Designing a minibinder against a YokE-like PH domain

The binder covers a strand of the target's sheet, together with the neighbouring loops and short helical stretches, a surface that mixes hydrophobic side chains with charged ones. The target is the YokE-like PH domain-containing protein of Streptococcus merionis, possibly a single domain of it, and the binder has 73 residues. All structures and binding effects described here are estimates from a structure prediction model, and none has been measured.

Target sequence: MAIFGNDASNKIDISPLFETHLTEQTFTLENGTKIFYLSKSLLRIQTLNRHGQVKHEEIIVLKQLNAYAITKNILYFKLANGSDSLMLGSEMLNFAPEDIPTIARLRQALDKALSDL

Starting binder: SLSLEEIYRLLDSGEAVLVSKKGDTSYYERRDGDVVAILVVTKNGDSIPSIDLIIFDEDDDPEEVEKTLKKLQ

Predicted starting complex, target first:
């Protein structure tokens, strides 16, 4: 409860991010090393090491997603509030050619989620 | 090693150390043996914050860990 700042009026409870009642669609890339979990309000992006352990997780609040784009090998996110995506750069994720069908399904699901906001 | 849920709970319980704050973005660190967890939290007013979690362990190069920590500050 006291992780976020010293002002009680500014404290943020992050436990709602982990409520198990959220419905998520799963998109697995790069032979299981990168996994996207998409709900109605959140996109969670996990990067796993060779042992299957999470090394990085970014949680994007869809209402804060300003734009995204897909090039031949890059998935790009631009957030409205300018938050830093510190390990991947603020805006880019690489994907392999063999992931293109999954990225296409992710794009369709993401477009629907954004449309329903 | 700790599970992802345990890492988030330790950070939420106040055992994380605030490393720096820049505007609405706060950087927290939790060390447990060779494991270093970094939580980057950006406030979005009254809505759910944006979160970036980075985990280093014994397999990671200590120099890259320190380079990353310096970059975050």
């Amino acid at each position: 409860m006291a992780i976020f700042g010293n002002d009680a009026s500014n404290k943020i409870d992050i436990s709602p991010l982990f409520e198990t009642h959220l419905t998520e669609q799963t998109f697995t890339l790069e032979n299981g090393t990168k996994i996207f979990y998409l709900s109605k309000s959140l996109l969670r992006i996990q990067t796993l090491n060779r042992h299957g352990q999470v090394k990085h997780e970014e949680i994007i609040v869809l209402k804060q997603l300003n734009a995204y784009a897909i090039t031949k090998n890059i998935l790009y996110f631009k957030l409205a509030n300018g938050s830093d995506s510190l390990m991947l750069g603020s805006e880019m994720l690489n994907f392999a050619p063999e992931d293109i069908p999954t990225i296409a399904r992710l794009r369709q699901a993401l477009d629907k989620a954004l449309s329903d906001l | 090693s700790l599970s992802l849920e345990e890492i988030y709970r330790l950070l939420d319980s106040g055992e994380a150390v605030l490393v720096s704050k820049k505007g609405d973005t706060s950087y927290y660190e939790r060390r447990d043996g060779d494991v270093v967890a970094i939580l980057v939290v950006t406030k979005n007013g009254d809505s759910i914050p944006s979160i970036d979690l980075i985990i280093f362990d014994e397999d990671d190069d200590p120099e890259e860990v320190e380079k990353t920590l310096k970059k975050l500050q």

In the starting model, the binder's fourth strand pairs with the target, its I51, L53 and I55 making backbone hydrogen bonds to target I59, E57 and K55. Binder D57 and D60 form salt bridges with target K55, while the first helix reaches target I14, F18 and V54. Each candidate is made from, and compared with, the best design so far, called the incumbent.

(1) Y28A+F56Y alters two binder strands. Y28, in the second, lies against target F4 and hydrogen-bonds to its backbone; F56, in the fourth, only grazes target K55. The candidate is far less likely to bind, by the model, and has no reliable pose. Losing the tyrosine's ring and hydroxyl is a plausible cause, although F56Y may contribute.

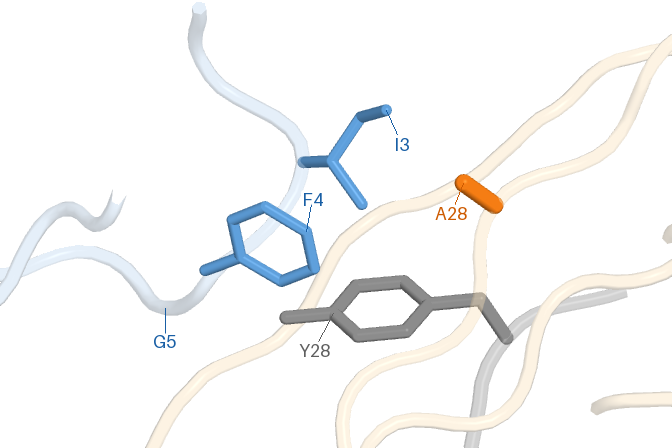
Y28A laid onto the earlier pose near target I3, F4 and G5, with the old side chain gray, the new one orange and target residues blue. These views use one predicted model apiece and draw its polar contacts as dashes; the description keeps to bonds found in a majority of the models.

(2) L53S changes a fourth-strand residue whose only target contact is a backbone hydrogen bond with E57. Computed binding goes down sharply, and the model cannot place the binder with confidence. Serine could make the same bond, so the leucine side chain may be needed to hold the binder's own strand in position.

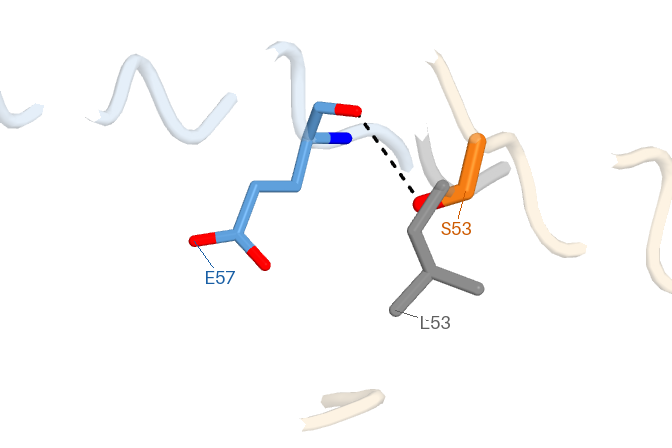
L53S beside target E57.

(3) L53V+L72F revisits that leucine and also replaces binder L72, which rests on target L86 from the second helix. The pair ranks far worse, with no dependable pose. Both positions remain hydrophobic, so shape may matter: valine could leave a gap, or phenylalanine could crowd its neighbours.

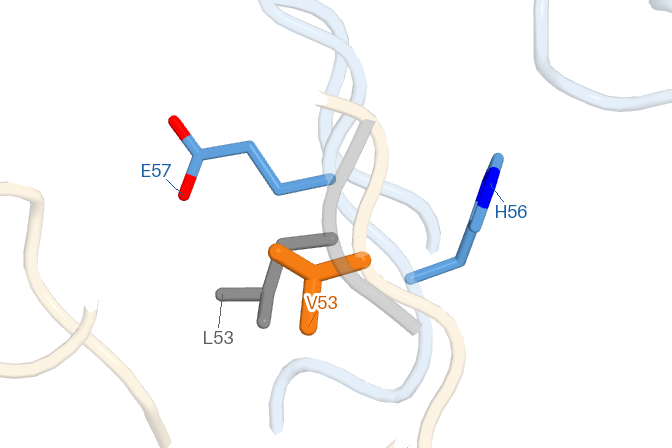
L53V with target H56 and E57.

(4) L2I+L11A affects the binder's N-terminal region, where L2 has no lasting target contact and L11, in the first helix, brushes target I3. Predicted affinity decreases and the pose becomes uncertain. Such sparse contacts do not explain the loss.

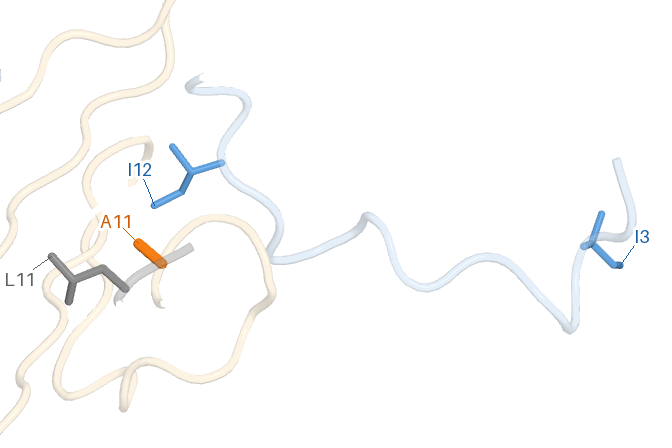
L11A near target I3 and I12.

(5) D12K+N44S replaces binder D12, which touches target I3 and I14 and sits near the like-charged target D13, and binder N44, which meets target Q64 from the third strand. The candidate is predicted to bind more weakly, and no convincing pose emerges. Lysine should relieve the repulsion, but any benefit seems outweighed by a poor fit at one or both positions.

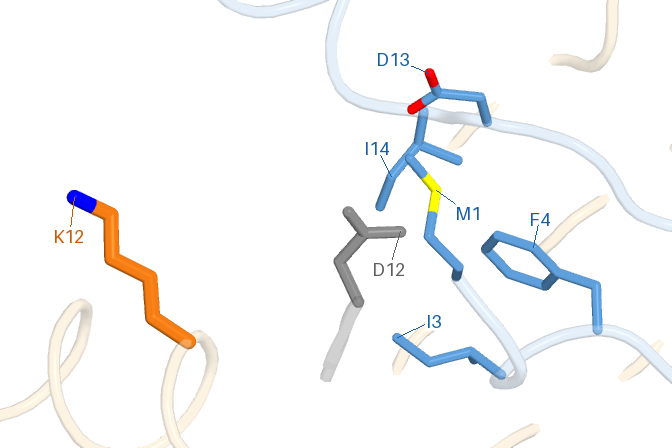
D12K laid onto the earlier pose, near target I3, D13 and I14.

(6) N44D+S50A removes the same asparagine beside target Q64, along with a fourth-strand serine that only skims target I59, V61 and N81. Computed binding goes up, and this becomes the incumbent. The pose shifts, bringing D44 against target N81 and A50 against target I60 and L79. Three hydrogen bonds appear: binder D12 to the backbone of target I14, the backbone of binder K43 to target N81, and a backbone pairing of binder P49 with target V61. Binder I48 loses its packing on V61. Alanine plausibly suits its nonpolar neighbours better than serine, though neither mutation can be credited alone.

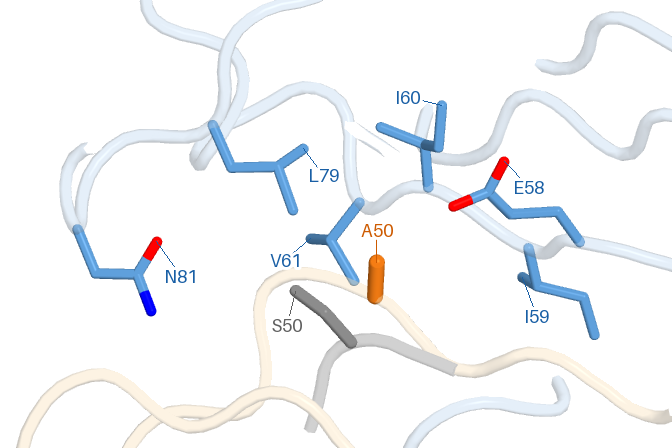
S50A among target I59, I60, V61, L79 and N81.

(7) I51F+L53F puts two aromatic rings on the pairing strand. Binder I51 nestles against target I14, L17 and I59 and shares a backbone hydrogen bond with I59, as L53 does with target E57. Predicted affinity decreases steeply, leaving no trustworthy pose. One or both rings may be too bulky for the strands to stay paired.

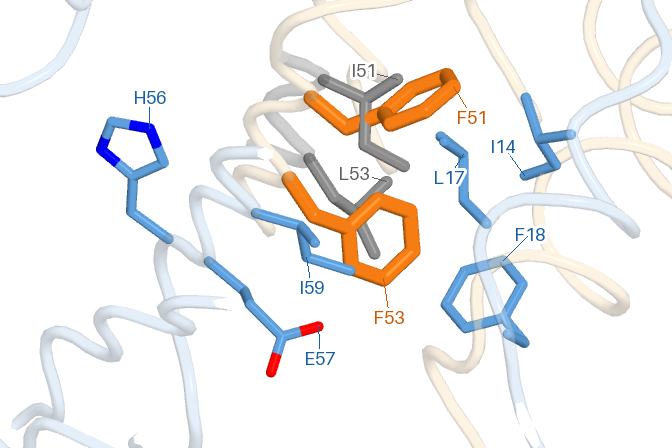
I51F+L53F laid onto the earlier pose, near target I14, L17, E57 and I59.

(8) S1G+L11G changes two binder residues that make no persistent target contact in the incumbent. It ranks worse. The glycines make none either, but the pose moves: binder D12 loses its hydrogen bond and packing with target I14, and binder I51 its packing on target I59. Both candidates that shorten L11 decline, suggesting that it supports the first helix, although each carries a second mutation.

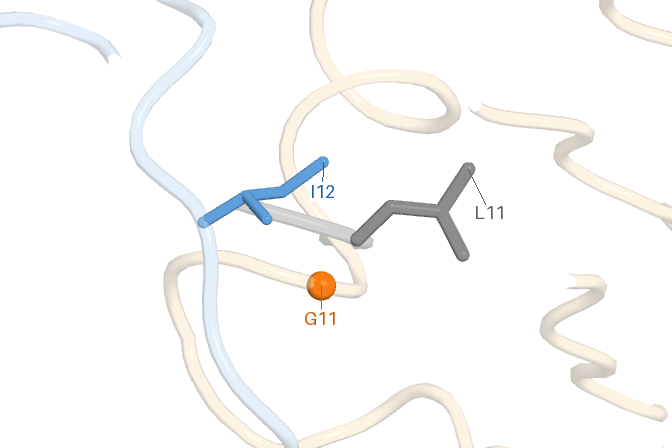
L11G near target I12, with the old binder laid onto the new pose.

(9) D12Q replaces the first-helix aspartate that touches target I14 and bonds to its backbone, close to the acidic target D13. This design is more likely to bind, by the model, and is carried forward. Q12 keeps both I14 contacts and adds a hydrogen bond to the backbone of target S15. A neutral amide probably helps by removing the repulsion while donating hydrogen bonds.

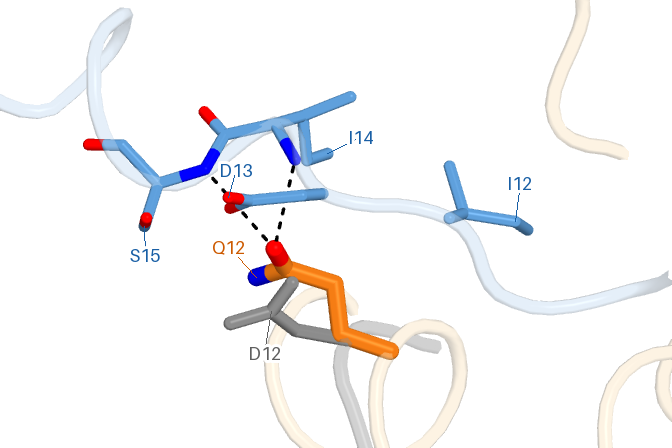
D12Q with target I12, D13, I14 and S15.

(10) I54V trims a fourth-strand residue lying on target H56. Computed binding is essentially unchanged, so the incumbent stays. Valine still meets H56, although binder D52 no longer packs there. Either β-branched side chain appears adequate.

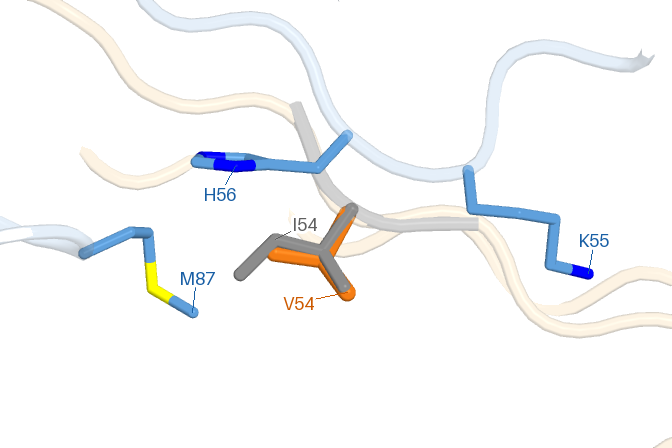
I54V near target K55, H56 and M87.

(11) Y8H+Q12F alters two contacts from the first helix. Binder Y8 covers target I14 and F18 and hydrogen-bonds to target E57, while Q12 touches target I14 and bonds to the backbone there and at S15. The candidate is predicted to bind much more weakly, without a credible pose. Phenylalanine cannot make the glutamine's bonds, and histidine is shorter and more polar than tyrosine; either could be responsible.

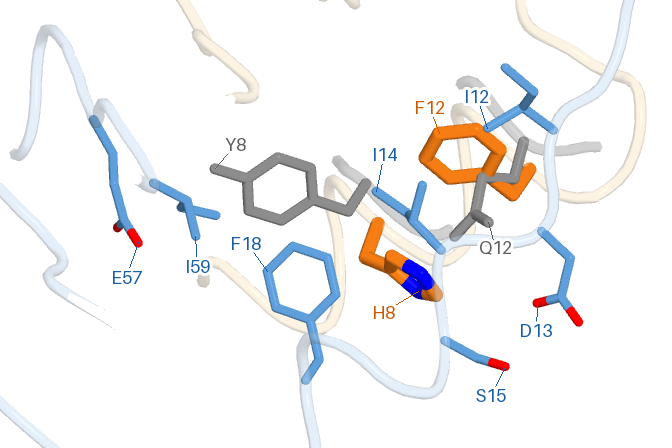
Y8H+Q12F near target I14, S15, F18 and E57.

(12) L53P returns to the binder residue paired through its backbone with target E57. It ranks far worse, and the model finds no settled placement. Proline lacks the amide hydrogen used in strand pairing, but serine also fares badly here, so loss of the leucine's support may be the shared cause.

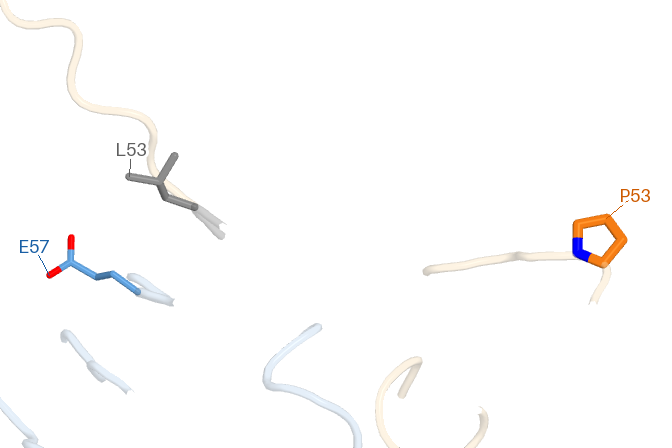
L53P laid onto the earlier pose beside target E57.

(13) L39S replaces a third-strand leucine in contact with target I12 and I14. Computed binding falls a long way, and the pose is no longer reliable. A small polar side chain presumably cannot cover these isoleucines, and may also weaken the binder's fold.

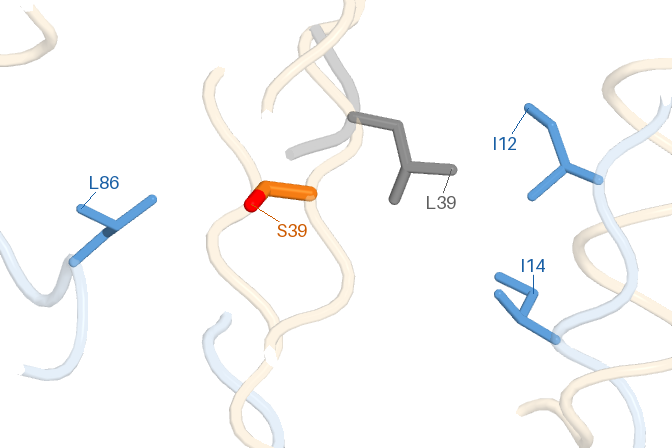
L39S laid onto the earlier pose, near target I12, I14 and L86.

(14) I48V shortens a fourth-strand residue that lightly touches target D13, I14, L17 and V61. Predicted affinity decreases. Valine retains only a glancing contact with V61, suggesting that even the isoleucine's loose reach toward I14 and L17 is useful.

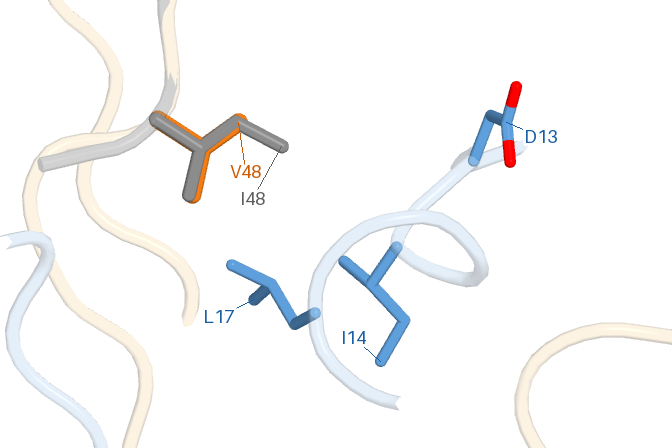
I48V near target D13, I14 and L17.

(15) A50L enlarges the binder residue resting on target I60 and L79. The candidate ranks about level with the incumbent and is not adopted. Leucine keeps both contacts and also reaches target E58 and S85. The site seems to have room, but extra contact with polar residues may add little.

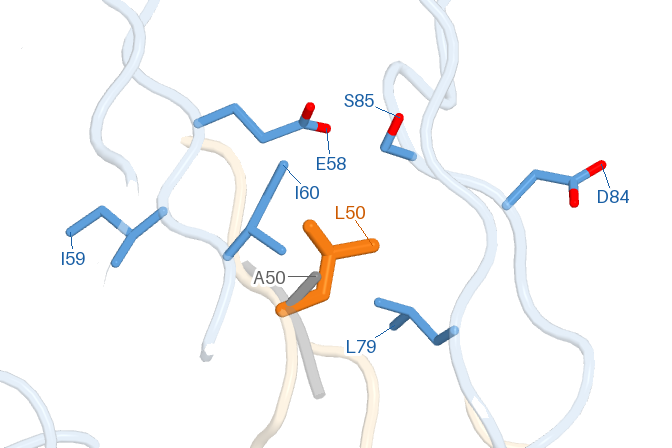
A50L among target E58, I60, L79 and S85.

(16) P49A changes a fourth-strand proline that pairs with the backbone of target V61 and touches target Q64 and L79. The design is predicted to bind more tightly and becomes the incumbent. Alanine keeps the V61 bond and the Q64 contact but leaves L79. Binder D44 now meets target Q64 and binder I48 packs against target L17, while binder L39 loses target I14. Removing the proline ring probably lets the strand settle more comfortably against the target.

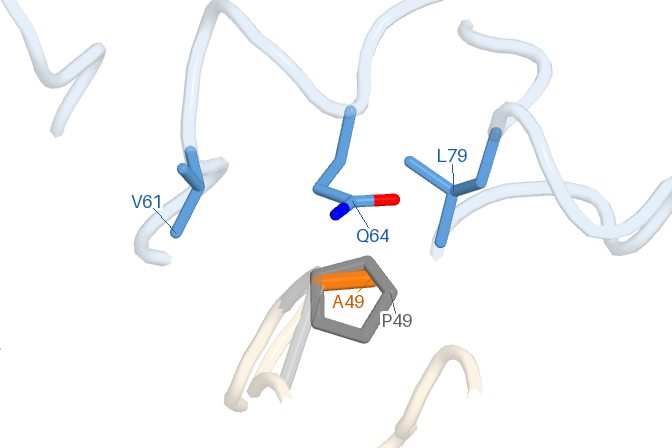
P49A with target V61, Q64 and L79.

The best design carries D12Q+N44D+P49A+S50A. It ranks far better than the start, and its interface is predicted with confidence.

Final binder: SLSLEEIYRLLQSGEAVLVSKKGDTSYYERRDGDVVAILVVTKDGDSIAAIDLIIFDEDDDPEEVEKTLKKLQ

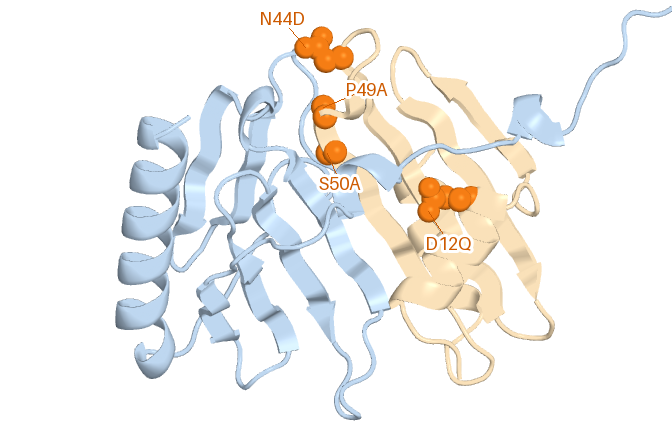
The final complex, with the target pale blue, the binder pale orange and the side chains that differ from the start as orange spheres.

The predictions favor a binder that extends the target's sheet, with positions 49, 51, 53 and 55 pairing with target V61, I59, E57 and K55. Along this strand they prefer alanine to proline at 49, accept alanine or leucine at 50 and isoleucine or valine at 54, and favor leucine at 53, probably for structural support.

Beside the strand, the modelled interface rests on hydrophobic cover for target I12, I14, L17 and F18, supplied by binder Y8, Y28, L39, I48 and I51. Of these, only L39 and I48 are tested singly. Position 12 favors glutamine, a neutral donor to the backbone of target I14 and S15. Binder D44 meets target Q64 and N81, and the untested D57 and D60 complement target K55. The predictions argue against an acid near target D13, shortening L39 or I48, and replacing L53. Less certainly, they also discourage aromatic rings at 12 or 51 and trimming L11 or Y28.